Target, holo-[acyl-carrier-protein] synthase: MIKGIGIDICQISRMSLDLYKKILTHEEILLYNDLKHEQRKKEFLAGRFSAKEAIYKALSALEKDIYMQDIVILYDDKNKPYVSKPIYKDKHIWISISHEKEYAIAQAIVESIEK

Starting nanobody binder, numbered sequentially: QVQLQESGGGLVQAGGSLRLSCAASGRSFSDHAVGWYRQAPGKERELVATISADLDTDYADSVRGRFTIARDNAKNTVYLQMNSLNPEDTAVYYCNAVESNYATLRFKRYWGQGTQVTVSS

All structures and binding outcomes here are computed predictions rather than measurements.

## Design 1

Q: What effect does glycine in place of the binder's Ala53 have on binding?

A: Favourable: predicted binding improves. This CDR2 alanine makes no steady contact, and glycine only grazes the target's Asn33, while binder Tyr102 loses its contacts with target Lys36. The contacts do not explain the gain. Gly53 is carried forward.

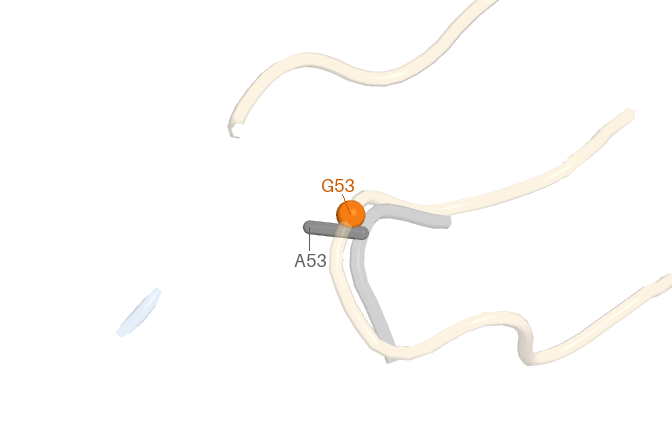
Glycine in place of Ala53, with old side chains gray, new ones orange and target residues blue, though none is close enough to appear here. Each close-up shows one of several predicted models, with close polar atoms joined by dashes; the description keeps to bonds found in a majority of the models.

## Design 2

Q: Are serine in place of Gly35, phenylalanine in place of Ser52 and tryptophan in place of Tyr59 together deleterious?

A: Yes, severely so in the prediction. Binder Ser52 rests against the target's Asn33, while Gly35 and Tyr59 skim target Leu30 and His26. The variant has no reliable placement. All three side chains grow, so crowding is plausible, but no single mutation can be blamed.

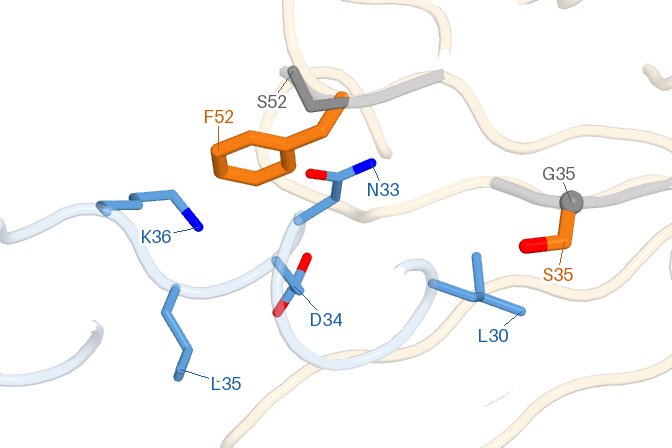
Phe52 and Ser35 laid onto the earlier pose, near target Leu30, Asn33 and Asp34.

## Design 3

Q: Does the variant with glutamate in place of Tyr102 show enhanced affinity over the running best?

A: Yes, predicted affinity is enhanced. The CDR3 tyrosine lies against the target's His37 and Arg40. Glutamate keeps the backbone hydrogen bond to Arg40, packs against Leu35, Lys36 and Arg40, and adds hydrogen bonds to His37 and the Lys36 backbone. A flexible, negatively charged acceptor probably suits this basic patch better than a ring. Glu102 is kept.

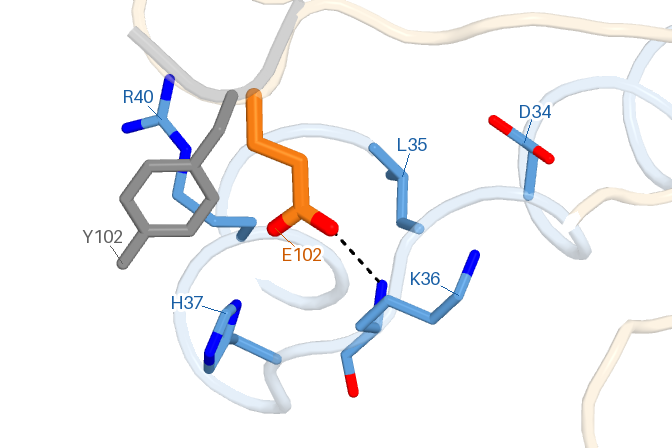
Glutamate in place of Tyr102, beside target Leu35, Lys36, His37 and Arg40.

## Design 4

Q: Does tyrosine in place of Asp58 strengthen the binder's hold?

A: No, predicted binding gets much weaker. Both residues hydrogen-bond to the target's His26 from CDR2, but tyrosine packs against His26 instead of Ile29. In the binder's framework, Tyr37 loses its hydrogen bond to target Glu27 and Leu47 leaves target Leu30, suggesting that the ring unsettles its neighbours in this sequence.

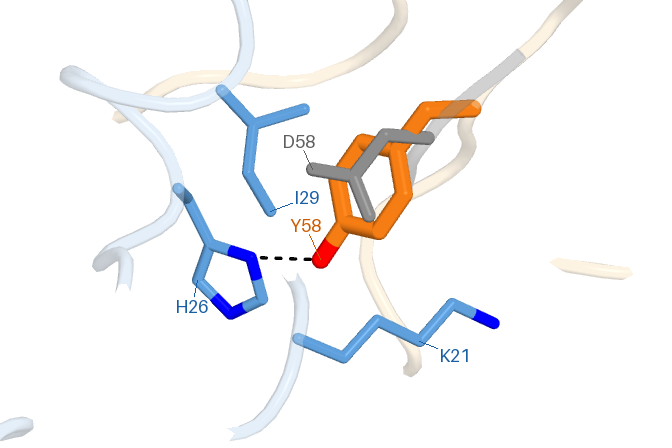
Tyrosine in place of Asp58, near target His26 and Ile29.

## Design 5

Q: Would tyrosine in place of Asp58, glycine in place of Arg106 and leucine in place of Arg109 be a step backward?

A: No, a predicted step forward. In CDR3, Arg109 only brushes the target, whereas leucine settles against its Leu31 and Tyr75, a hydrophobic surface that plausibly prefers an uncharged partner. Gly106 gives up arginine's contact with target Asn79, and Tyr58 packs against target His26 without aspartate's hydrogen bond. Since Tyr58 alone fared badly, the CDR3 pair appears to matter, though their shares are unknown. All three join the running best.

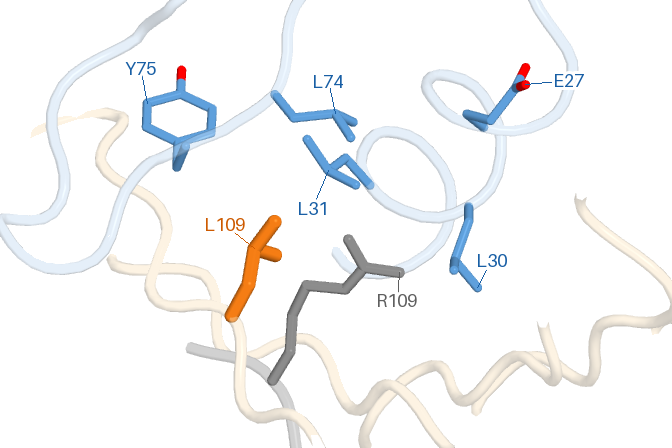
Leucine in place of Arg109, with target Glu27, Leu30, Leu31, Leu74 and Tyr75.

## Design 6

Q: In which direction do leucine in place of Val34, glutamine in place of Glu102 and valine in place of Leu109 shift affinity?

A: Downward; predicted affinity drops steeply. Binder Val34 hardly meets the target, but Glu102 grips its basic patch and Leu109 covers its Leu31 and Tyr75. No dependable pose emerges for the variant. Losing the charge at 102 or the reach at 109 could contribute, but the mutations are not separated.

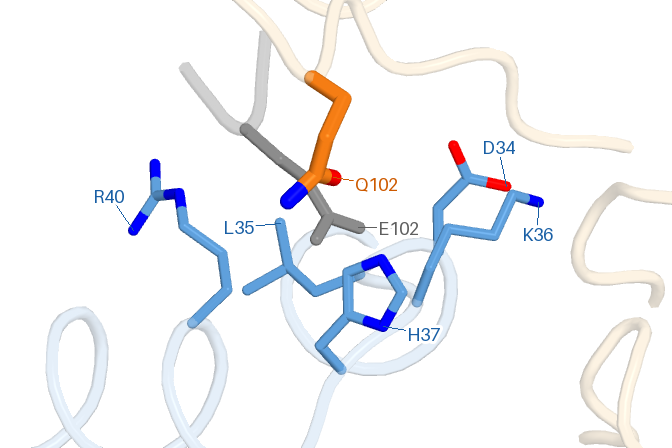
Glutamine in place of Glu102, near target Lys36, His37 and Arg40.

## Design 7

Q: How do serine in place of Thr50, arginine in place of Ser52 and phenylalanine in place of Leu105 affect binding?

A: Unfavourably: modelled binding suffers greatly. Ser50 keeps threonine's contact with target Leu30, and Arg52 packs against target Asn33, which serine only grazed. Binder Leu105 nestles among the target's Leu35, Arg40, Glu43, Phe44 and His99, but phenylalanine retains only Arg40 and Glu43. CDR1 also loses backbone hydrogen bonds. The ring may fit poorly, although the CDR2 mutations could share responsibility.

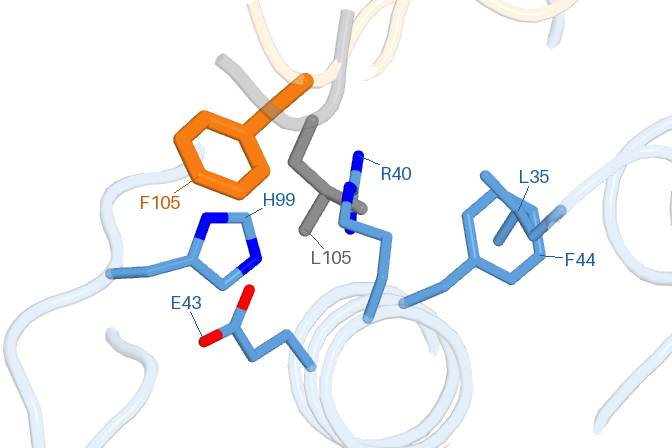
Phenylalanine in place of Leu105, among target Leu35, Arg40, Glu43, Phe44 and His99.

## Design 8

Q: Is aspartate in place of Tyr58 deleterious to binding?

A: Yes, it is predicted to be deleterious. Aspartate restores the hydrogen bond to target His26 and the contact with Ile29, but binder Ala33 loses target Leu30 and binder Leu105 loses target Phe44. Tyrosine is thus preferred alongside Gly106 and Leu109, although it hurt without them. The best residue here evidently depends on the rest of the binder.

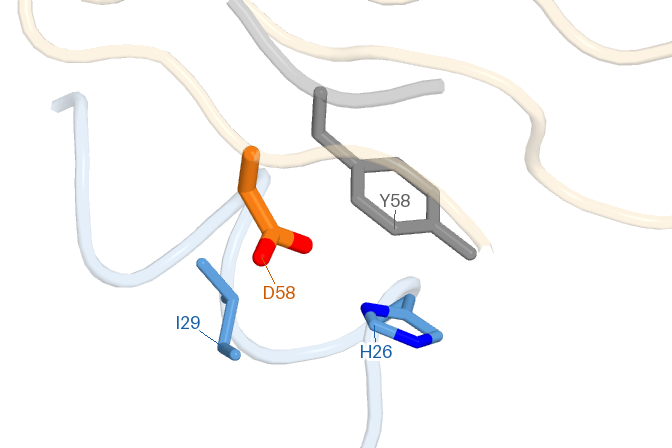
Aspartate in place of Tyr58, beside target His26 and Ile29.

## Design 9

Q: Does threonine in place of Lys108 give higher affinity than the running best?

A: No, predicted affinity is comparable. Both CDR3 residues lie against the target's Asn79, and threonine adds a hydrogen bond to it. Weakened contacts at binder Ser100 and Glu102 may offset that addition. Lys108 stays.

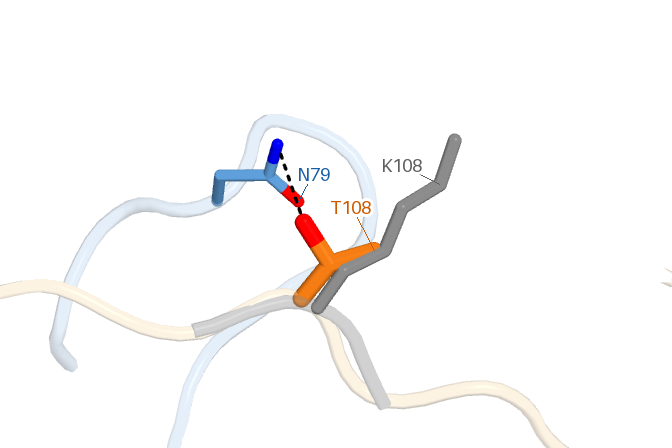
Threonine in place of Lys108, next to target Asn79.

## Design 10

Q: Does arginine in place of Lys108 tighten the binder's grip?

A: No, predicted binding stays roughly where it was. Arginine touches the target's Asn79 just as lysine does. With threonine also tolerated, neither length nor positive charge seems important here. The running best is unchanged.

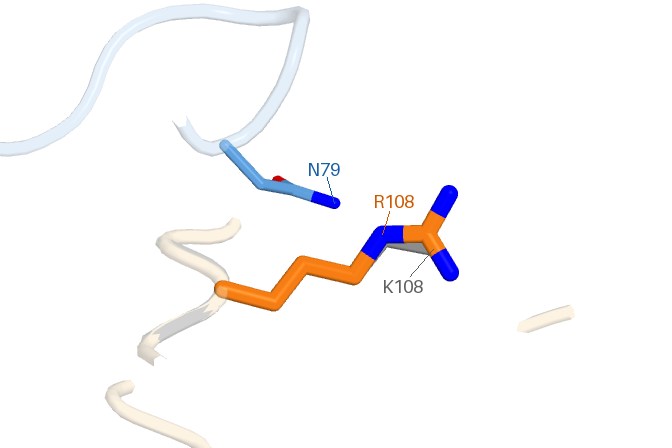
Arginine in place of Lys108, next to target Asn79.

## Design 11

Q: Would leucine in place of Tyr58 set this binder back?

A: Yes, predicted binding worsens. Leucine touches the target's Ile29 as well as His26, yet binder Ala33 loses target Leu30 and binder Leu109 loses target Leu31. Aspartate also cost the Ala33 contact, so in this background tyrosine may help seat the binder along the target's helix.

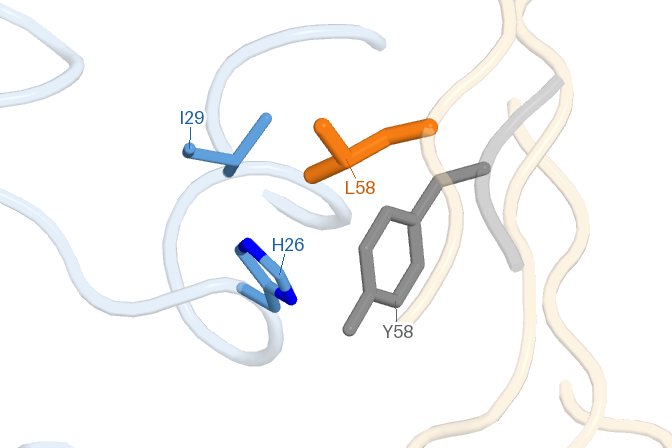
Leucine in place of Tyr58, beside target His26 and Ile29.

## Design 12

Q: Which way does affinity move with aspartate in place of Ala33, aspartate in place of Glu99 and asparagine in place of Leu105?

A: Downward, and by a large predicted margin. The binder adopts a different pose. Its residue 33 leaves the target's Leu30 and Asp34 for His37 and a salt bridge with Arg40. Asn105 trades leucine's packing for hydrogen bonds to target Glu43, Tyr75 and His99, while Asp99 loses glutamate's faint touch on target Asp34. Polar groups may suit the old sites of Ala33 and Leu105 poorly, but neither is tested alone.

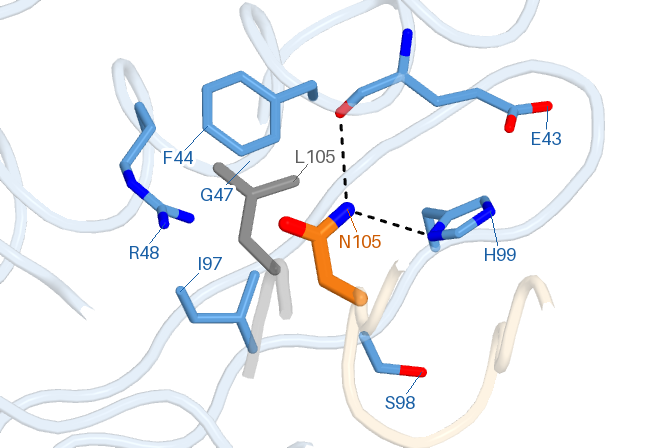
Asparagine in place of Leu105, with the old binder laid onto the new pose, near target Glu43, Phe44, Ile97 and His99.

## Design 13

Q: What does histidine in place of Phe107 do to binding?

A: It is unfavourable: predicted binding suffers badly. This CDR3 phenylalanine sits among the target's Leu31, Leu35, Phe44 and Tyr75. Histidine hydrogen-bonds to Tyr75 and the Leu31 backbone but loses Leu35. Those bonds probably cannot repay the cost of putting a smaller, polar ring in a hydrophobic pocket.

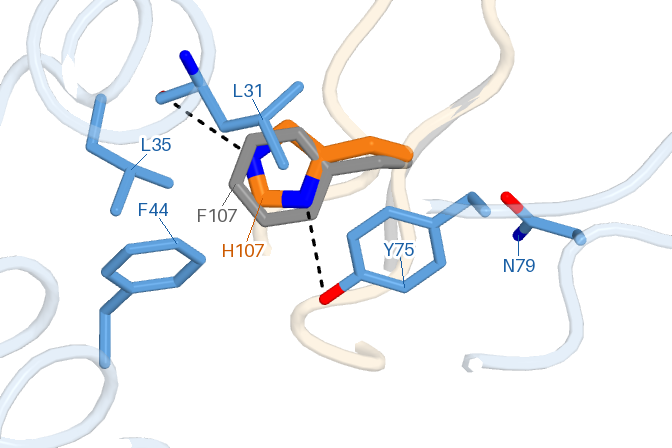
Histidine in place of Phe107, among target Leu31, Leu35, Phe44 and Tyr75.

## Design 14

Q: Is it harmful to combine tyrosine in place of Ser52, tyrosine in place of Val98 and isoleucine in place of Phe107?

A: Yes, the predicted harm is large. Binder Ser52 grazes target Asn33, Val98 fits against target Leu30, Leu31 and Asp34, and Phe107 occupies the hydrophobic pocket. The variant cannot be placed with confidence. Tyrosine may crowd the helix and isoleucine may underfill the pocket, but their effects are entangled.

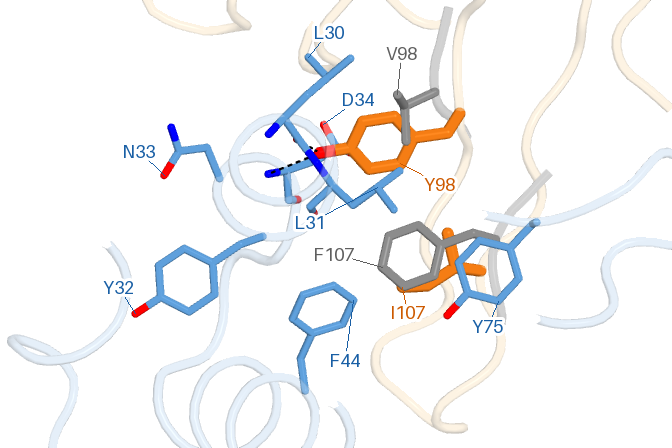
Ile107 and Tyr98, with target Leu30, Leu31, Asp34, Phe44 and Tyr75.

## Design 15

Q: Does the variant with asparagine in place of Ser100 bind better than the running best?

A: No, predicted affinity is greatly diminished. From CDR3, serine hydrogen-bonds to both the side chain and backbone of the target's Asp34. Asparagine keeps those bonds but loses the close packing, and binder Glu102 loses its contact with target Leu35 and its bond to the Lys36 backbone. The site seems to need a small residue.

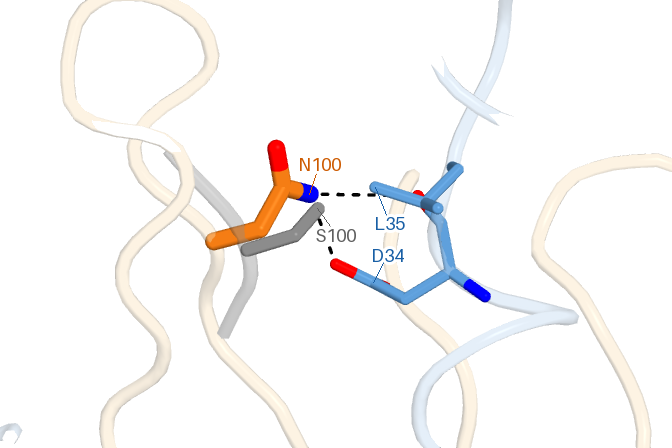
Asparagine in place of Ser100, beside target Asp34 and Leu35.

## Design 16

Q: Does lysine in place of Ser100 strengthen the hold on the target?

A: No, predicted binding weakens sharply. Lysine might be expected to pair with the target's Asp34, but serine's snug hydrogen bonding gives way to a complex with no trustworthy pose. As with asparagine, size is the likely obstacle.

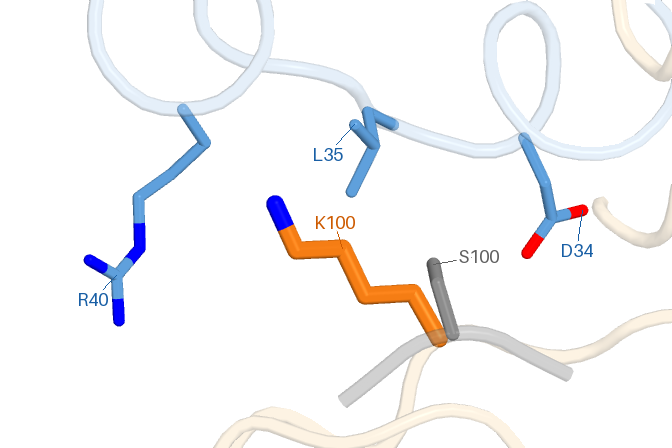
Lysine in place of Ser100, laid onto the earlier pose near target Asp34, Leu35 and Arg40.

## Design 17

Q: Would leucine in place of Phe107 be a step backward?

A: Yes, predicted binding worsens drastically. Phenylalanine spans the target's Leu31, Leu35, Phe44 and Tyr75, whereas the leucine variant finds no convincing pose. Taken with histidine, this suggests that the pocket needs a side chain that is both nonpolar and broadly aromatic.

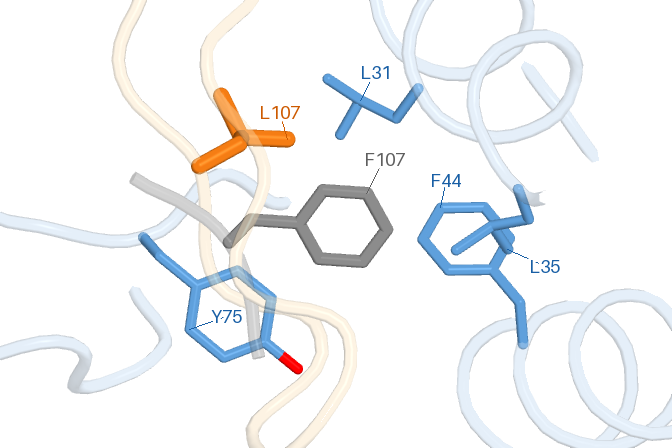
Leucine in place of Phe107, among target Leu31, Leu35, Phe44 and Tyr75.

## Design 18

Q: In which direction do proline in place of Ala33, threonine in place of Ser100 and glutamine in place of Glu102 shift affinity?

A: Downward; affinity likely drops a long way. Proline, which has no backbone NH, keeps alanine's packing but loses its hydrogen bond to target Asp34. Threonine loses serine's bond to the Asp34 backbone, and glutamine lets go of target His37. Each loss could contribute.

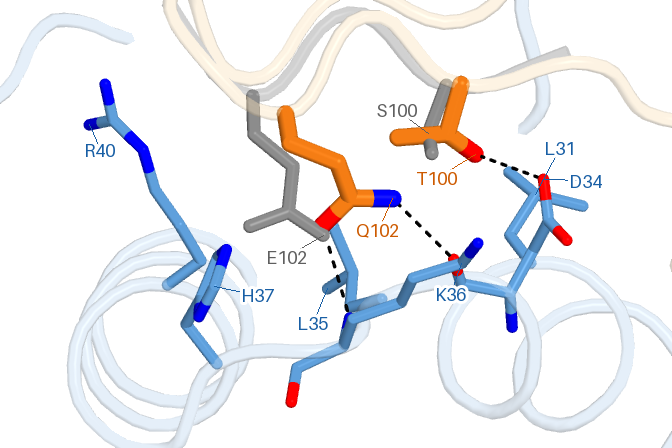
Gln102 and Thr100, along target Asp34, Leu35, Lys36, His37 and Arg40.

## Design 19

Q: What effect does proline in place of Thr104 have on binding?

A: Unfavourable: computed binding suffers heavily. Threonine only skims the target's Arg40, and proline makes no lasting contact. However, binder Glu102 loses its bond to the target's His37 backbone and binder Leu105 leaves Arg40. Proline's rigidity may distort the CDR3 turn that positions both.

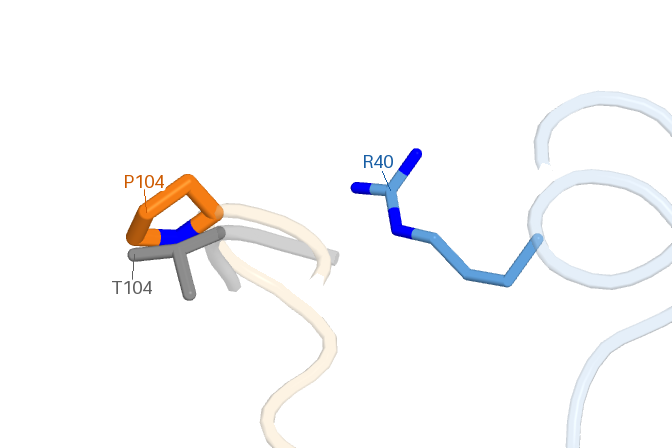
Proline in place of Thr104, near target Arg40.

## What the target wants

The overall best is Design 5, which carries Gly53, Tyr58, Glu102, Gly106 and Leu109 and is predicted, with a confident interface, to bind far better than the start.

Final sequence: QVQLQESGGGLVQAGGSLRLSCAASGRSFSDHAVGWYRQAPGKERELVATISGDLDTYYADSVRGRFTIARDNAKNTVYLQMNSLNPEDTAVYYCNAVESNEATLGFKLYWGQGTQVTVSS

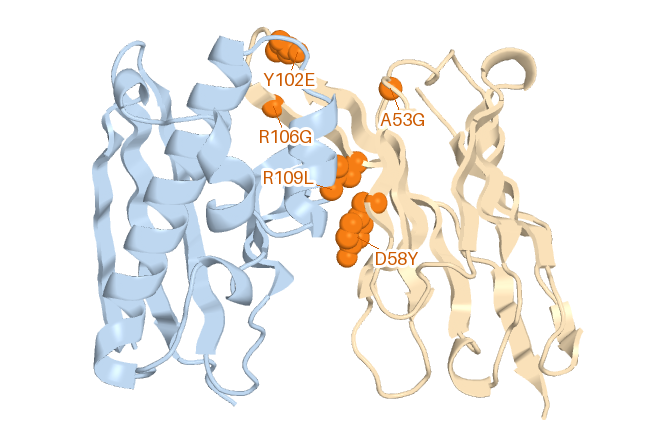
The final complex, with the target pale blue, the binder pale orange and side chains that differ from the start as orange spheres.

The predictions favor a binder whose CDR3 carries much of the interface. Phenylalanine at 107 fills the pocket formed by target Leu31, Leu35, Phe44 and Tyr75, flanked by leucines at 105 and 109, though those two were only changed in combinations. A small serine at 100 hydrogen-bonds to target Asp34, and glutamate at 102 engages target Lys36, His37 and Arg40.

Binder Ala33 and Val98 lie compactly against the helix bearing target Leu30 and Asp34. The predictions also favor glycine at 53, and tyrosine at 58 when Gly106 and Leu109 accompany it. Position 108 accepts lysine, arginine or threonine.

They disfavor larger residues at 100, smaller or more polar ones at 107, and proline at 104. Bulky residues at 52 appear only in combinations that fared badly, so they are suspect without being isolated. Added hydrogen bonds are no guarantee of better predicted binding when they come at the expense of close packing.